# Nanobody replacements against a bacterial DUF1273 domain-containing protein

The starting design is a 116-residue nanobody (VHH) directed at a DUF1273 domain-containing protein from bacteria. All structures and binding changes here are predictions from a computational model, not experimental observations.

Target: MVRIGVSGHMNITEPTAVKVYDAVRALLAQHDPNEVVGVSCLARGADSVFARAVLDVGGRLEVVLPSRNYRAVKVKPDHAAEFDALVERAARVRVMDFDDAGRDAYEAANEAVLGSVDRLVAVWDGAAGQSGGTASVVESARARGLPVDVIWPEGAARAAGKKQ

Starting design: QVQLQESGGGLVQAGGSLRLSCVASGRTESPNFMVWFRQAPGKERKFVAAILSRLEMYAESVKGRFTISRDNAKNTVHLQMNSLKPEDTAVYYCHSQYSSDEKDYWGKGTQVTVSS

Structure prediction before any mutation:
């Protein structure tokens, strides 16, 4: 079994999402699909593109939700259909022991992902960014000695948007 | 158009039980995601419990006392509330989203009052 986590930008353009999906599939094709376990928090963008690719190659999806109210409060209507479909196909759903998805809940979810995987896929433009974002998760993974596969295909871009 | 209607609220003594129901109408399929929120006077609306597919989620303050369940044949979700405390006094709102659209649906609420 190879356990692969994901972190990355939420605000990627649709053409970027297509390219990321293809890159993730190519990365996963290096493994026997029966041995692949993907671990995702199912945020929009990187997390969901990765989760779909894992399922499409025949791997097993495990989901980590930061809080008990995450779906109710943090998953907006325009992401809900994809989120719900991915949860339905997940082999396991772990809910962190928080009522609300604050900073500490997100940090606990990230630590739970990193503590349960053999490597990380980072959908990331390489920018330092704000504390707690993709750059911080990559730094934490590397400090743990986890291999990190950075995916940012040629022509990839982040969308201007109201969420990260 | 979807409408949600809550029922089952009332006045009950501490330690007692109530069973809330929320009936969804206006569509033939059941909502995939149903949530109970509550709002005490002067406070923000707070999450109580939710059901999504096979996943049940409870606020820590109600875990072990409340049980959410679904009857898809009647497009109804229930909240069984046991060992009620005065702190549970609130208006309880049913909320749903269908995975096929981008709209939020809310009921009008049902009052639960727990006396000491």
């Amino acid at each position: 079994m190879v356990r692969i986590g994901v972190s990355g930008h939420m605000n990627i353009t649709e053409p970027t999402a297509v390219k990321v999906y293809d890159a993730v599939r190519a990365l996963l094709a290096q493994h026997d699909p029966n041995e692949v376990v993907g671990v995702s928090c199912l945020a929009r963008g990187a997390d969901s593109v990765f989760a779909r690719a894992v399922l499409d190659v025949g791997g097993r999806l495990e989901v980590v939700l930061p809080s008990r109210n995450y779906r109710a409060v943090k998953v907006k209507p325009d992401h809900a259909a994809e989120f719900d479909a991915l949860v339905e196909r997940a082999a396991r759903v772990r809910v962190m022991d928080f009522d609300d998805a604050g900073r500490d809940a997100y940090e606990a979810a990230n630590e739970a992902v990193l503590g349960s995987v053999d490597r990380l896929v980072a959908v990331w433009d390489g920018a330092a960014g704000q504390s707690g974002g993709t750059a911080s998760v990559v730094e934490s993974a590397r400090a743990r000695g986890l291999p990190v596969d950075v995916i940012w295909p040629e022509g990839a871009a982040r969308a201007a948007g109201k969420k990260q | 158009q979807v409408q949600l209607q809550e029922s089952g609220g009332g006045l009950v003594q501490a330690g007692g039980s109530l069973r809330l129901s929320c009936v969804a109408s206006g569509r033939t399929e059941s909502p995939n995601f149903m949530v109970w929120f509550r709002q005490a006077p002067g406070k923000e609306r707070k999450f109580v419990a939710a059901i999504l597919s096979r996943l049940e989620m409870y606020a820590e303050s109600v875990k072990g006392r409340f049980t959410i369940s679904r009857d898809n044949a009647k497009n109804t979700v229930h909240l069984q509330m046991n060992s009620l405390k005065p702190e549970d006094t609130a208006v309880y709102y049913c909320h749903s989203q269908y995975s096929s659209d981008e709209k939020d649906y809310w009921g009008k609420g049902t009052q639960v009052t727990v006396s000491s």

Residues are numbered sequentially along each chain, not by an antibody scheme.

The binder covers a patch of helices and neighbouring loops and strands. In CDR1, F33 rests on target R71 and A72, and V35 on A72. Framework F37 meets target V73, while F47 lies against R68, N69 and A72. Framework E60 forms a salt bridge with target R68 and a backbone hydrogen bond with D99, though it sits near the like charge of target D97.

In CDR2, L52 packs against target D84 and V87, S53 hydrogen-bonds to E88, R54 to the backbone of A90, and the Y58 backbone to R68. In CDR3, Q97 hydrogen-bonds to target R71, and E102 lies against P77 and D78.

## 1. L52A+R54Y+E102K

Upon L52A+R54Y+E102K, the complex is predicted to form far less readily. The mutant has no reliable pose, so only the old contacts can be read. Alanine is probably too short to cover target D84 and V87 as L52 does. Tyrosine replaces the arginine that bonds to the target A90 backbone, and lysine reverses the charge beside target P77 and D78. Any of these could be responsible. The starting design remains the running best.

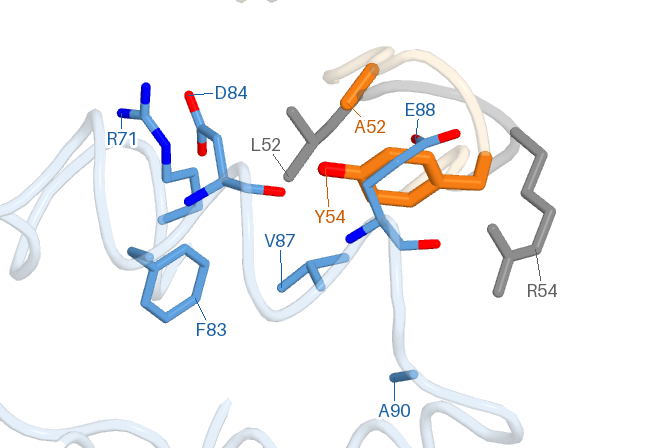
L52A and R54Y, laid onto the earlier design's pose near target D84, V87, E88 and A90, with old side chains gray, new ones orange and target residues blue. These views use one predicted model apiece and draw its polar contacts as dashes; the description keeps to bonds found in a majority of the models.

## 2. A59Y

Here's what A59Y does to this binder: it raises predicted affinity. In CDR2, A59 only grazes target R68 and D99. Tyrosine reaches farther, packing against target N69 and D99 and hydrogen-bonding to N69 and D100. A ring with a polar tip seems to suit these polar loops. A59Y is carried forward.

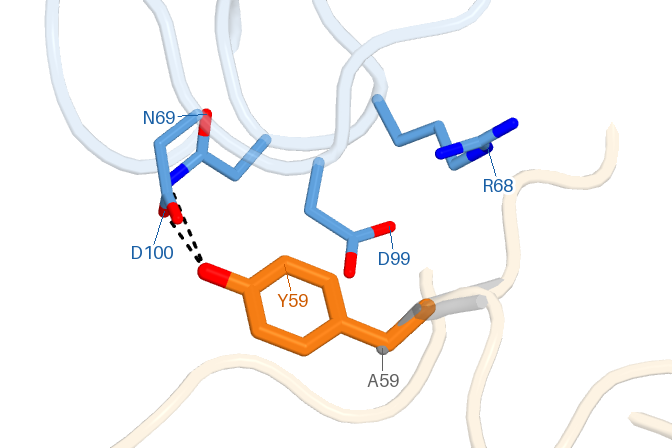
A59Y beside target R68, N69, D99 and D100.

## 3. F33V+L52M+M57T

Entry for the F33V+L52M+M57T mutant. Predicted verdict: a greatly impaired binder. V33 keeps target R71 but loses A72, and M52 leaves target D84 and V87 for R71. T57 packs against target R68 and bonds to its backbone, where methionine hardly touched.

Elsewhere, binder E60 gains packing on target R68 and binder S99 engages A81 and D84, while Y59 loses its bond to target N69. The lost packing at positions 33 and 52 may outweigh the gains, but the replacements cannot be judged separately. None is kept.

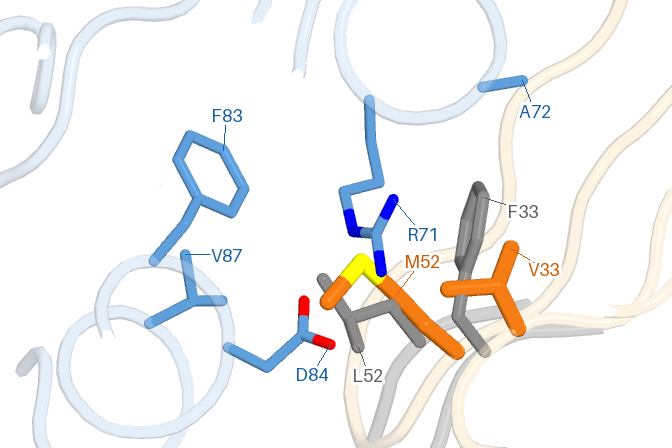
L52M and F33V with target R71, A72, D84 and V87.

## 4. Q97D

Computationally, the binder carrying Q97D binds comparably to the running best. The CDR3 hydrogen bond to target R71 becomes a salt bridge, and binder S99 gains packing on target A81. However, the new carboxylate also lies near target D84, so repulsion plausibly offsets attraction. Q97 stays.

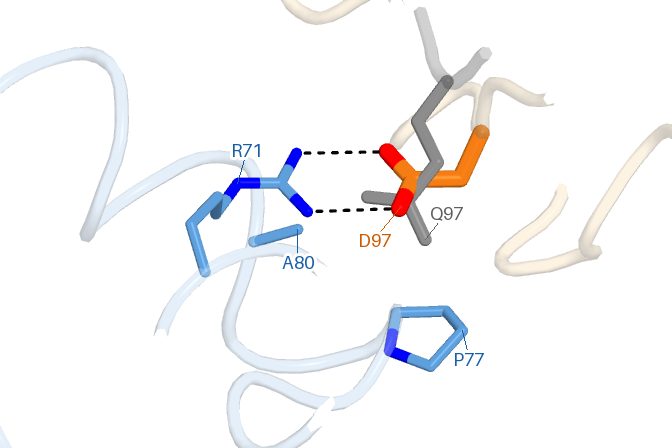
Q97D with target R71, P77 and A80.

## 5. M57F

Predicted affinity after M57F stands above that of the running best. M57 in CDR2 merely brushes target R68, whereas phenylalanine settles against L65 and V95 in the target's strands. Covering these nonpolar side chains with a rigid ring is the likely benefit. The running best now carries M57F+A59Y.

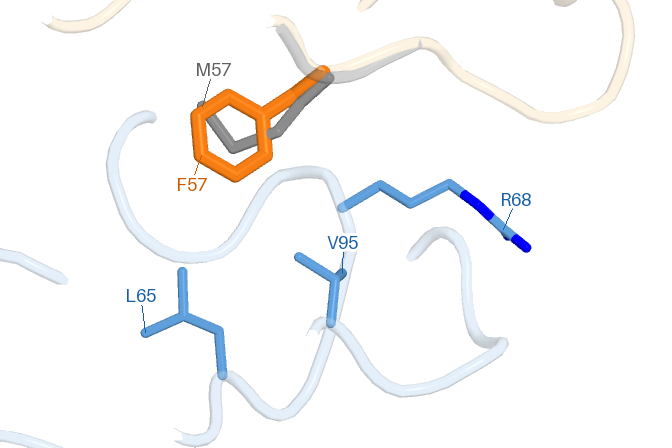
M57F among target L65, R68 and V95.

## 6. K103Y

Upon K103Y, the modelled complex forms less readily. K103 in CDR3 has only a glancing contact with target P77, and tyrosine finds no lasting partner. Binder R54 regains its bond to the target A90 backbone. These contacts do little to explain the decline. K103 stays.

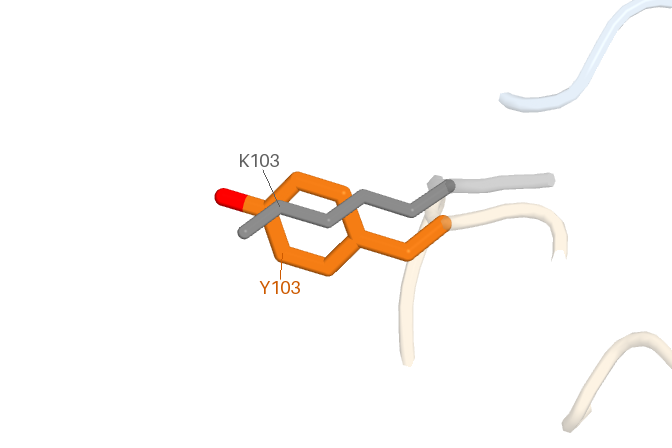
K103Y, with no target residue close enough to be drawn.

## 7. Q97D

Here's what Q97D does to the binder now that it carries F57: it leaves predicted affinity about unchanged. Aspartate again trades the hydrogen bond to target R71 for a salt bridge while approaching the like charge of D84. The same balance seems to hold, and the running best keeps Q97.

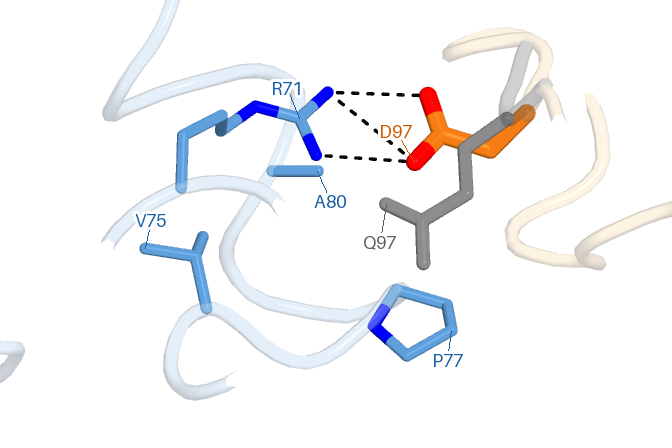
Q97D with target R71, V75, P77 and A80.

## 8. F33N+L55G+Y59R

Entry for the F33N+L55G+Y59R mutant. Predicted verdict: a severely impaired binder. It cannot be placed on the target with confidence. The replacements remove the F33 ring from target R71 and A72, the L55 side chain from V93, and the tyrosine that bonds to N69 and D100. Losing so much packing at once is a plausible cause, though no single replacement can be blamed. The running best is unchanged.

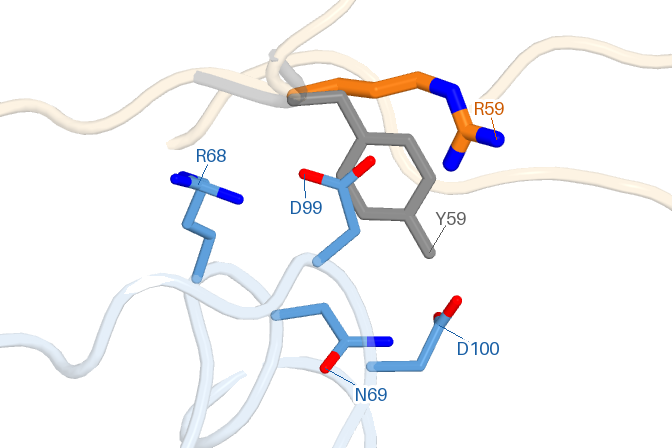
Y59R, laid onto the earlier design's pose beside target R68, N69, D99 and D100.

## 9. N32L+Y59K+Q97D

Computationally, the binder carrying N32L+Y59K+Q97D binds more favorably than the running best. In CDR1, N32 scarcely reaches target D84, while leucine packs against E88. K59 gives up the tyrosine's hydrogen bonds and only skims target R68 and D99. Binder D97 again pairs with target R71, close to D84. Binder S99 gains packing and a hydrogen bond at target D84, and E102 leaves P77 and D78.

Q97D alone was neutral, which points toward the other replacements or the combination, but none is isolated as the cause. All three are carried forward alongside F57.

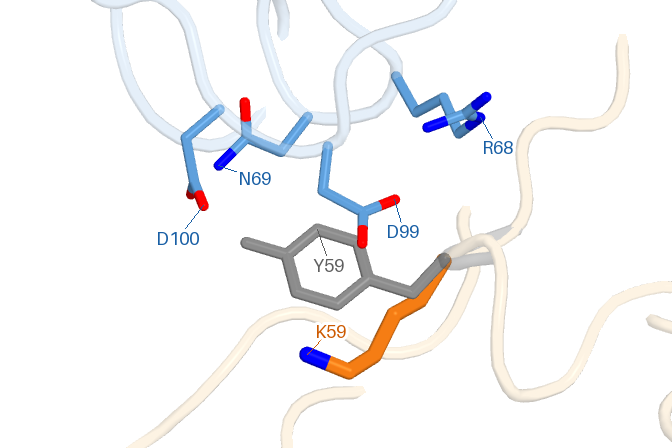
Y59K beside target R68, N69, D99 and D100.

## 10. F33L

Predicted affinity after F33L stands about level with that of the running best. Leucine holds on to target R71 and lets go of A72. This suggests that a sizeable nonpolar group against the arginine is enough, with no need for an aromatic ring. F33 stays.

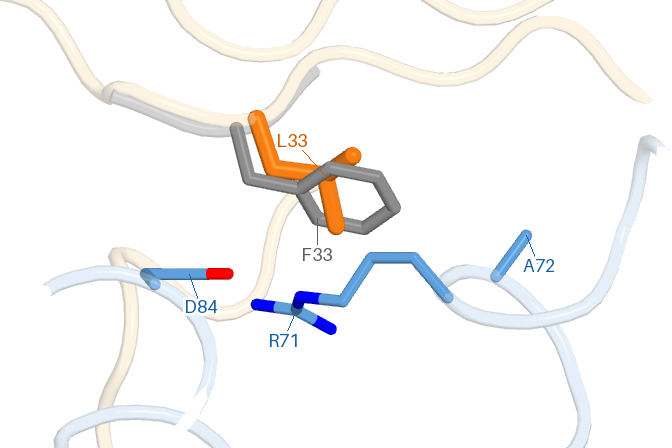
F33L with target R71, A72 and D84.

## 11. V35L

Upon V35L, the complex is predicted to form far less readily. In the running best, V35 makes only faint contact with target A72, and the leucine mutant yields no trustworthy pose. The longer side chain may crowd the interface or disturb the binder's own packing, but no contacts are available to check either idea. V35 stays.

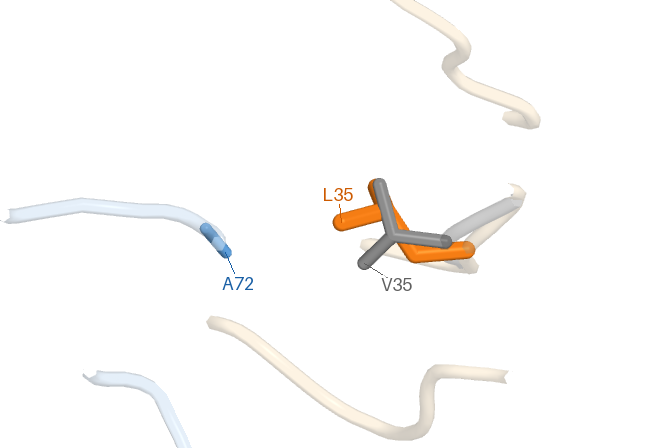
V35L near target A72.

## 12. L32I

Here's what L32I does to this binder: it keeps predicted affinity roughly the same. Isoleucine packs against target D84 instead of E88, one helical turn away, and binder E102 returns to target P77 and D78. A nonpolar side chain of this size can apparently lean on either acidic residue, probably along its carbon stem. L32 stays.

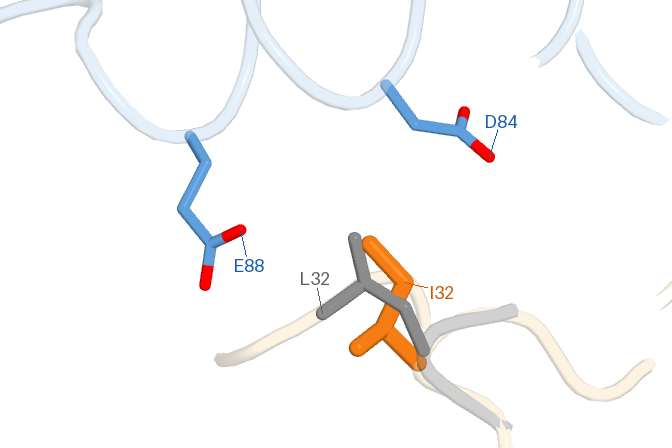
L32I beside target D84 and E88.

## 13. L32A

Entry for the L32A mutant. Predicted verdict: an impaired binder. Alanine loses target E88 and makes no stable contact in its place. Binder S99 also loses its packing and hydrogen bond at target D84, although it picks up A81, and E102 touches target D78. Nonpolar character alone seems insufficient at position 32 without the length to reach the helix. The replacement is dropped.

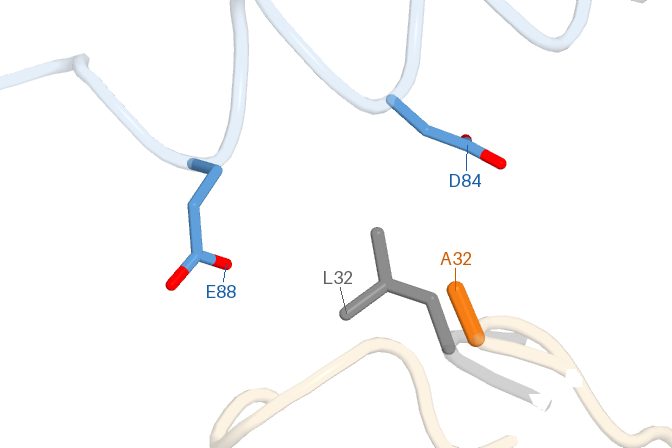
L32A beside target D84 and E88.

## 14. L32D

Computationally, the binder carrying L32D binds less favorably than the running best. Aspartate loses the packing on target E88 and holds no contact of its own. Binder S99 again trades target D84 for A81, while E102 recovers P77 and D78. A negative charge is probably unwelcome near target D84 and E88, but alanine also fares worse, so lost packing may be explanation enough. L32 stays.

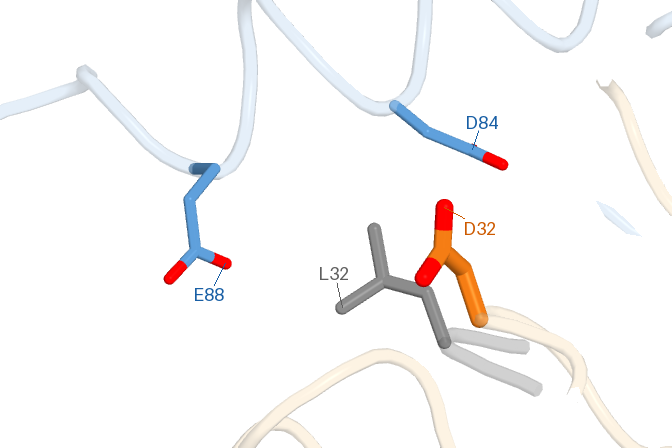
L32D beside target D84 and E88.

## 15. L55M+S99Y+S100Y

Predicted affinity after L55M+S99Y+S100Y stands below that of the running best. M55 keeps target V93 and adds V87. Y100 packs against target A80, A81 and D84 and hydrogen-bonds to D84, where serine barely reached P77 and A80.

Y99, however, has no persistent contact, giving up the serine's backbone-to-backbone hydrogen bond with target A81 and its hold on D84. That loss may outweigh the added packing, though the replacements are not tested separately. None is kept.

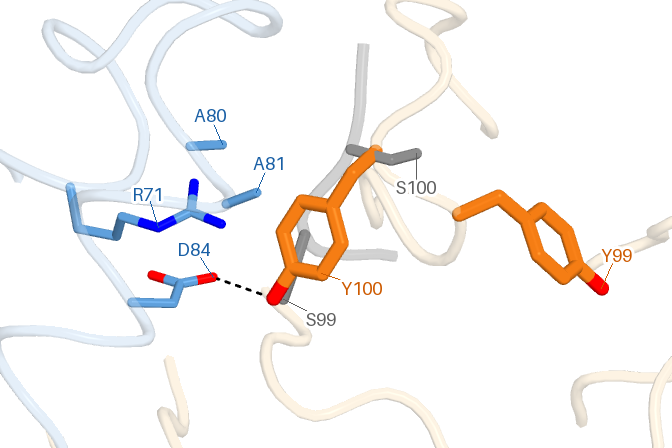
S99Y and S100Y near target R71, A80, A81 and D84, with the old binder laid onto the new pose.

## The final design

The best design overall is mutant 9, which differs from the start by N32L+M57F+A59K+Q97D. It is predicted to bind far better than the starting design, and its interface is modelled with confidence.

Final design: QVQLQESGGGLVQAGGSLRLSCVASGRTESPLFMVWFRQAPGKERKFVAAILSRLEFYKESVKGRFTISRDNAKNTVHLQMNSLKPEDTAVYYCHSDYSSDEKDYWGKGTQVTVSS

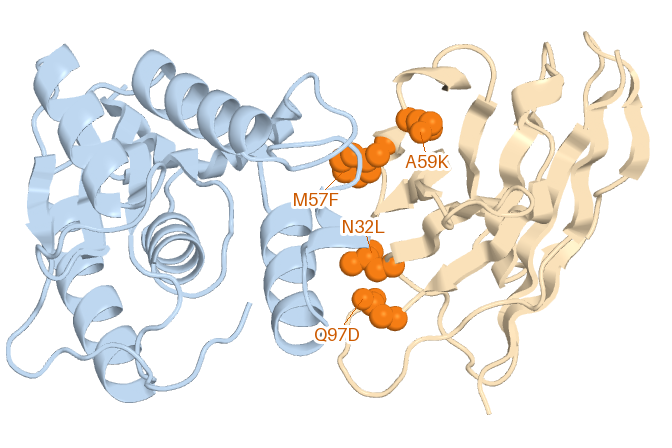
The whole final complex, with the target pale blue, the binder pale orange and the side chains that differ from the start as orange spheres.

## What this target wants from a binder

The predictions favor nonpolar side chains long enough to reach the target. The clearest cases are phenylalanine at binder position 57, against target L65 and V95, and leucine or isoleucine at 32, against E88 or D84. Phenylalanine or leucine serves at 33, against target R71. Binder F47 on target R68, N69 and A72, L52 on D84 and V87, and L55 on V93 complete the packing, though none is varied alone.

The modelled polar anchors are binder S53 to target E88, E60 to R68 and D99, and S99 to A81 and D84. At binder position 97, glutamine and aspartate pair with target R71 about equally well. At 59, tyrosine improves on alanine, yet the best design carries lysine, so the tyrosine's hydrogen bonds appear optional.

The predictions argue against enlarging binder V35 to leucine, placing alanine or aspartate at 32, and putting tyrosine at 103. They also disfavor the combinations that disturb L52, strip F33 and L55 together, or replace S99, even when new contacts appear elsewhere.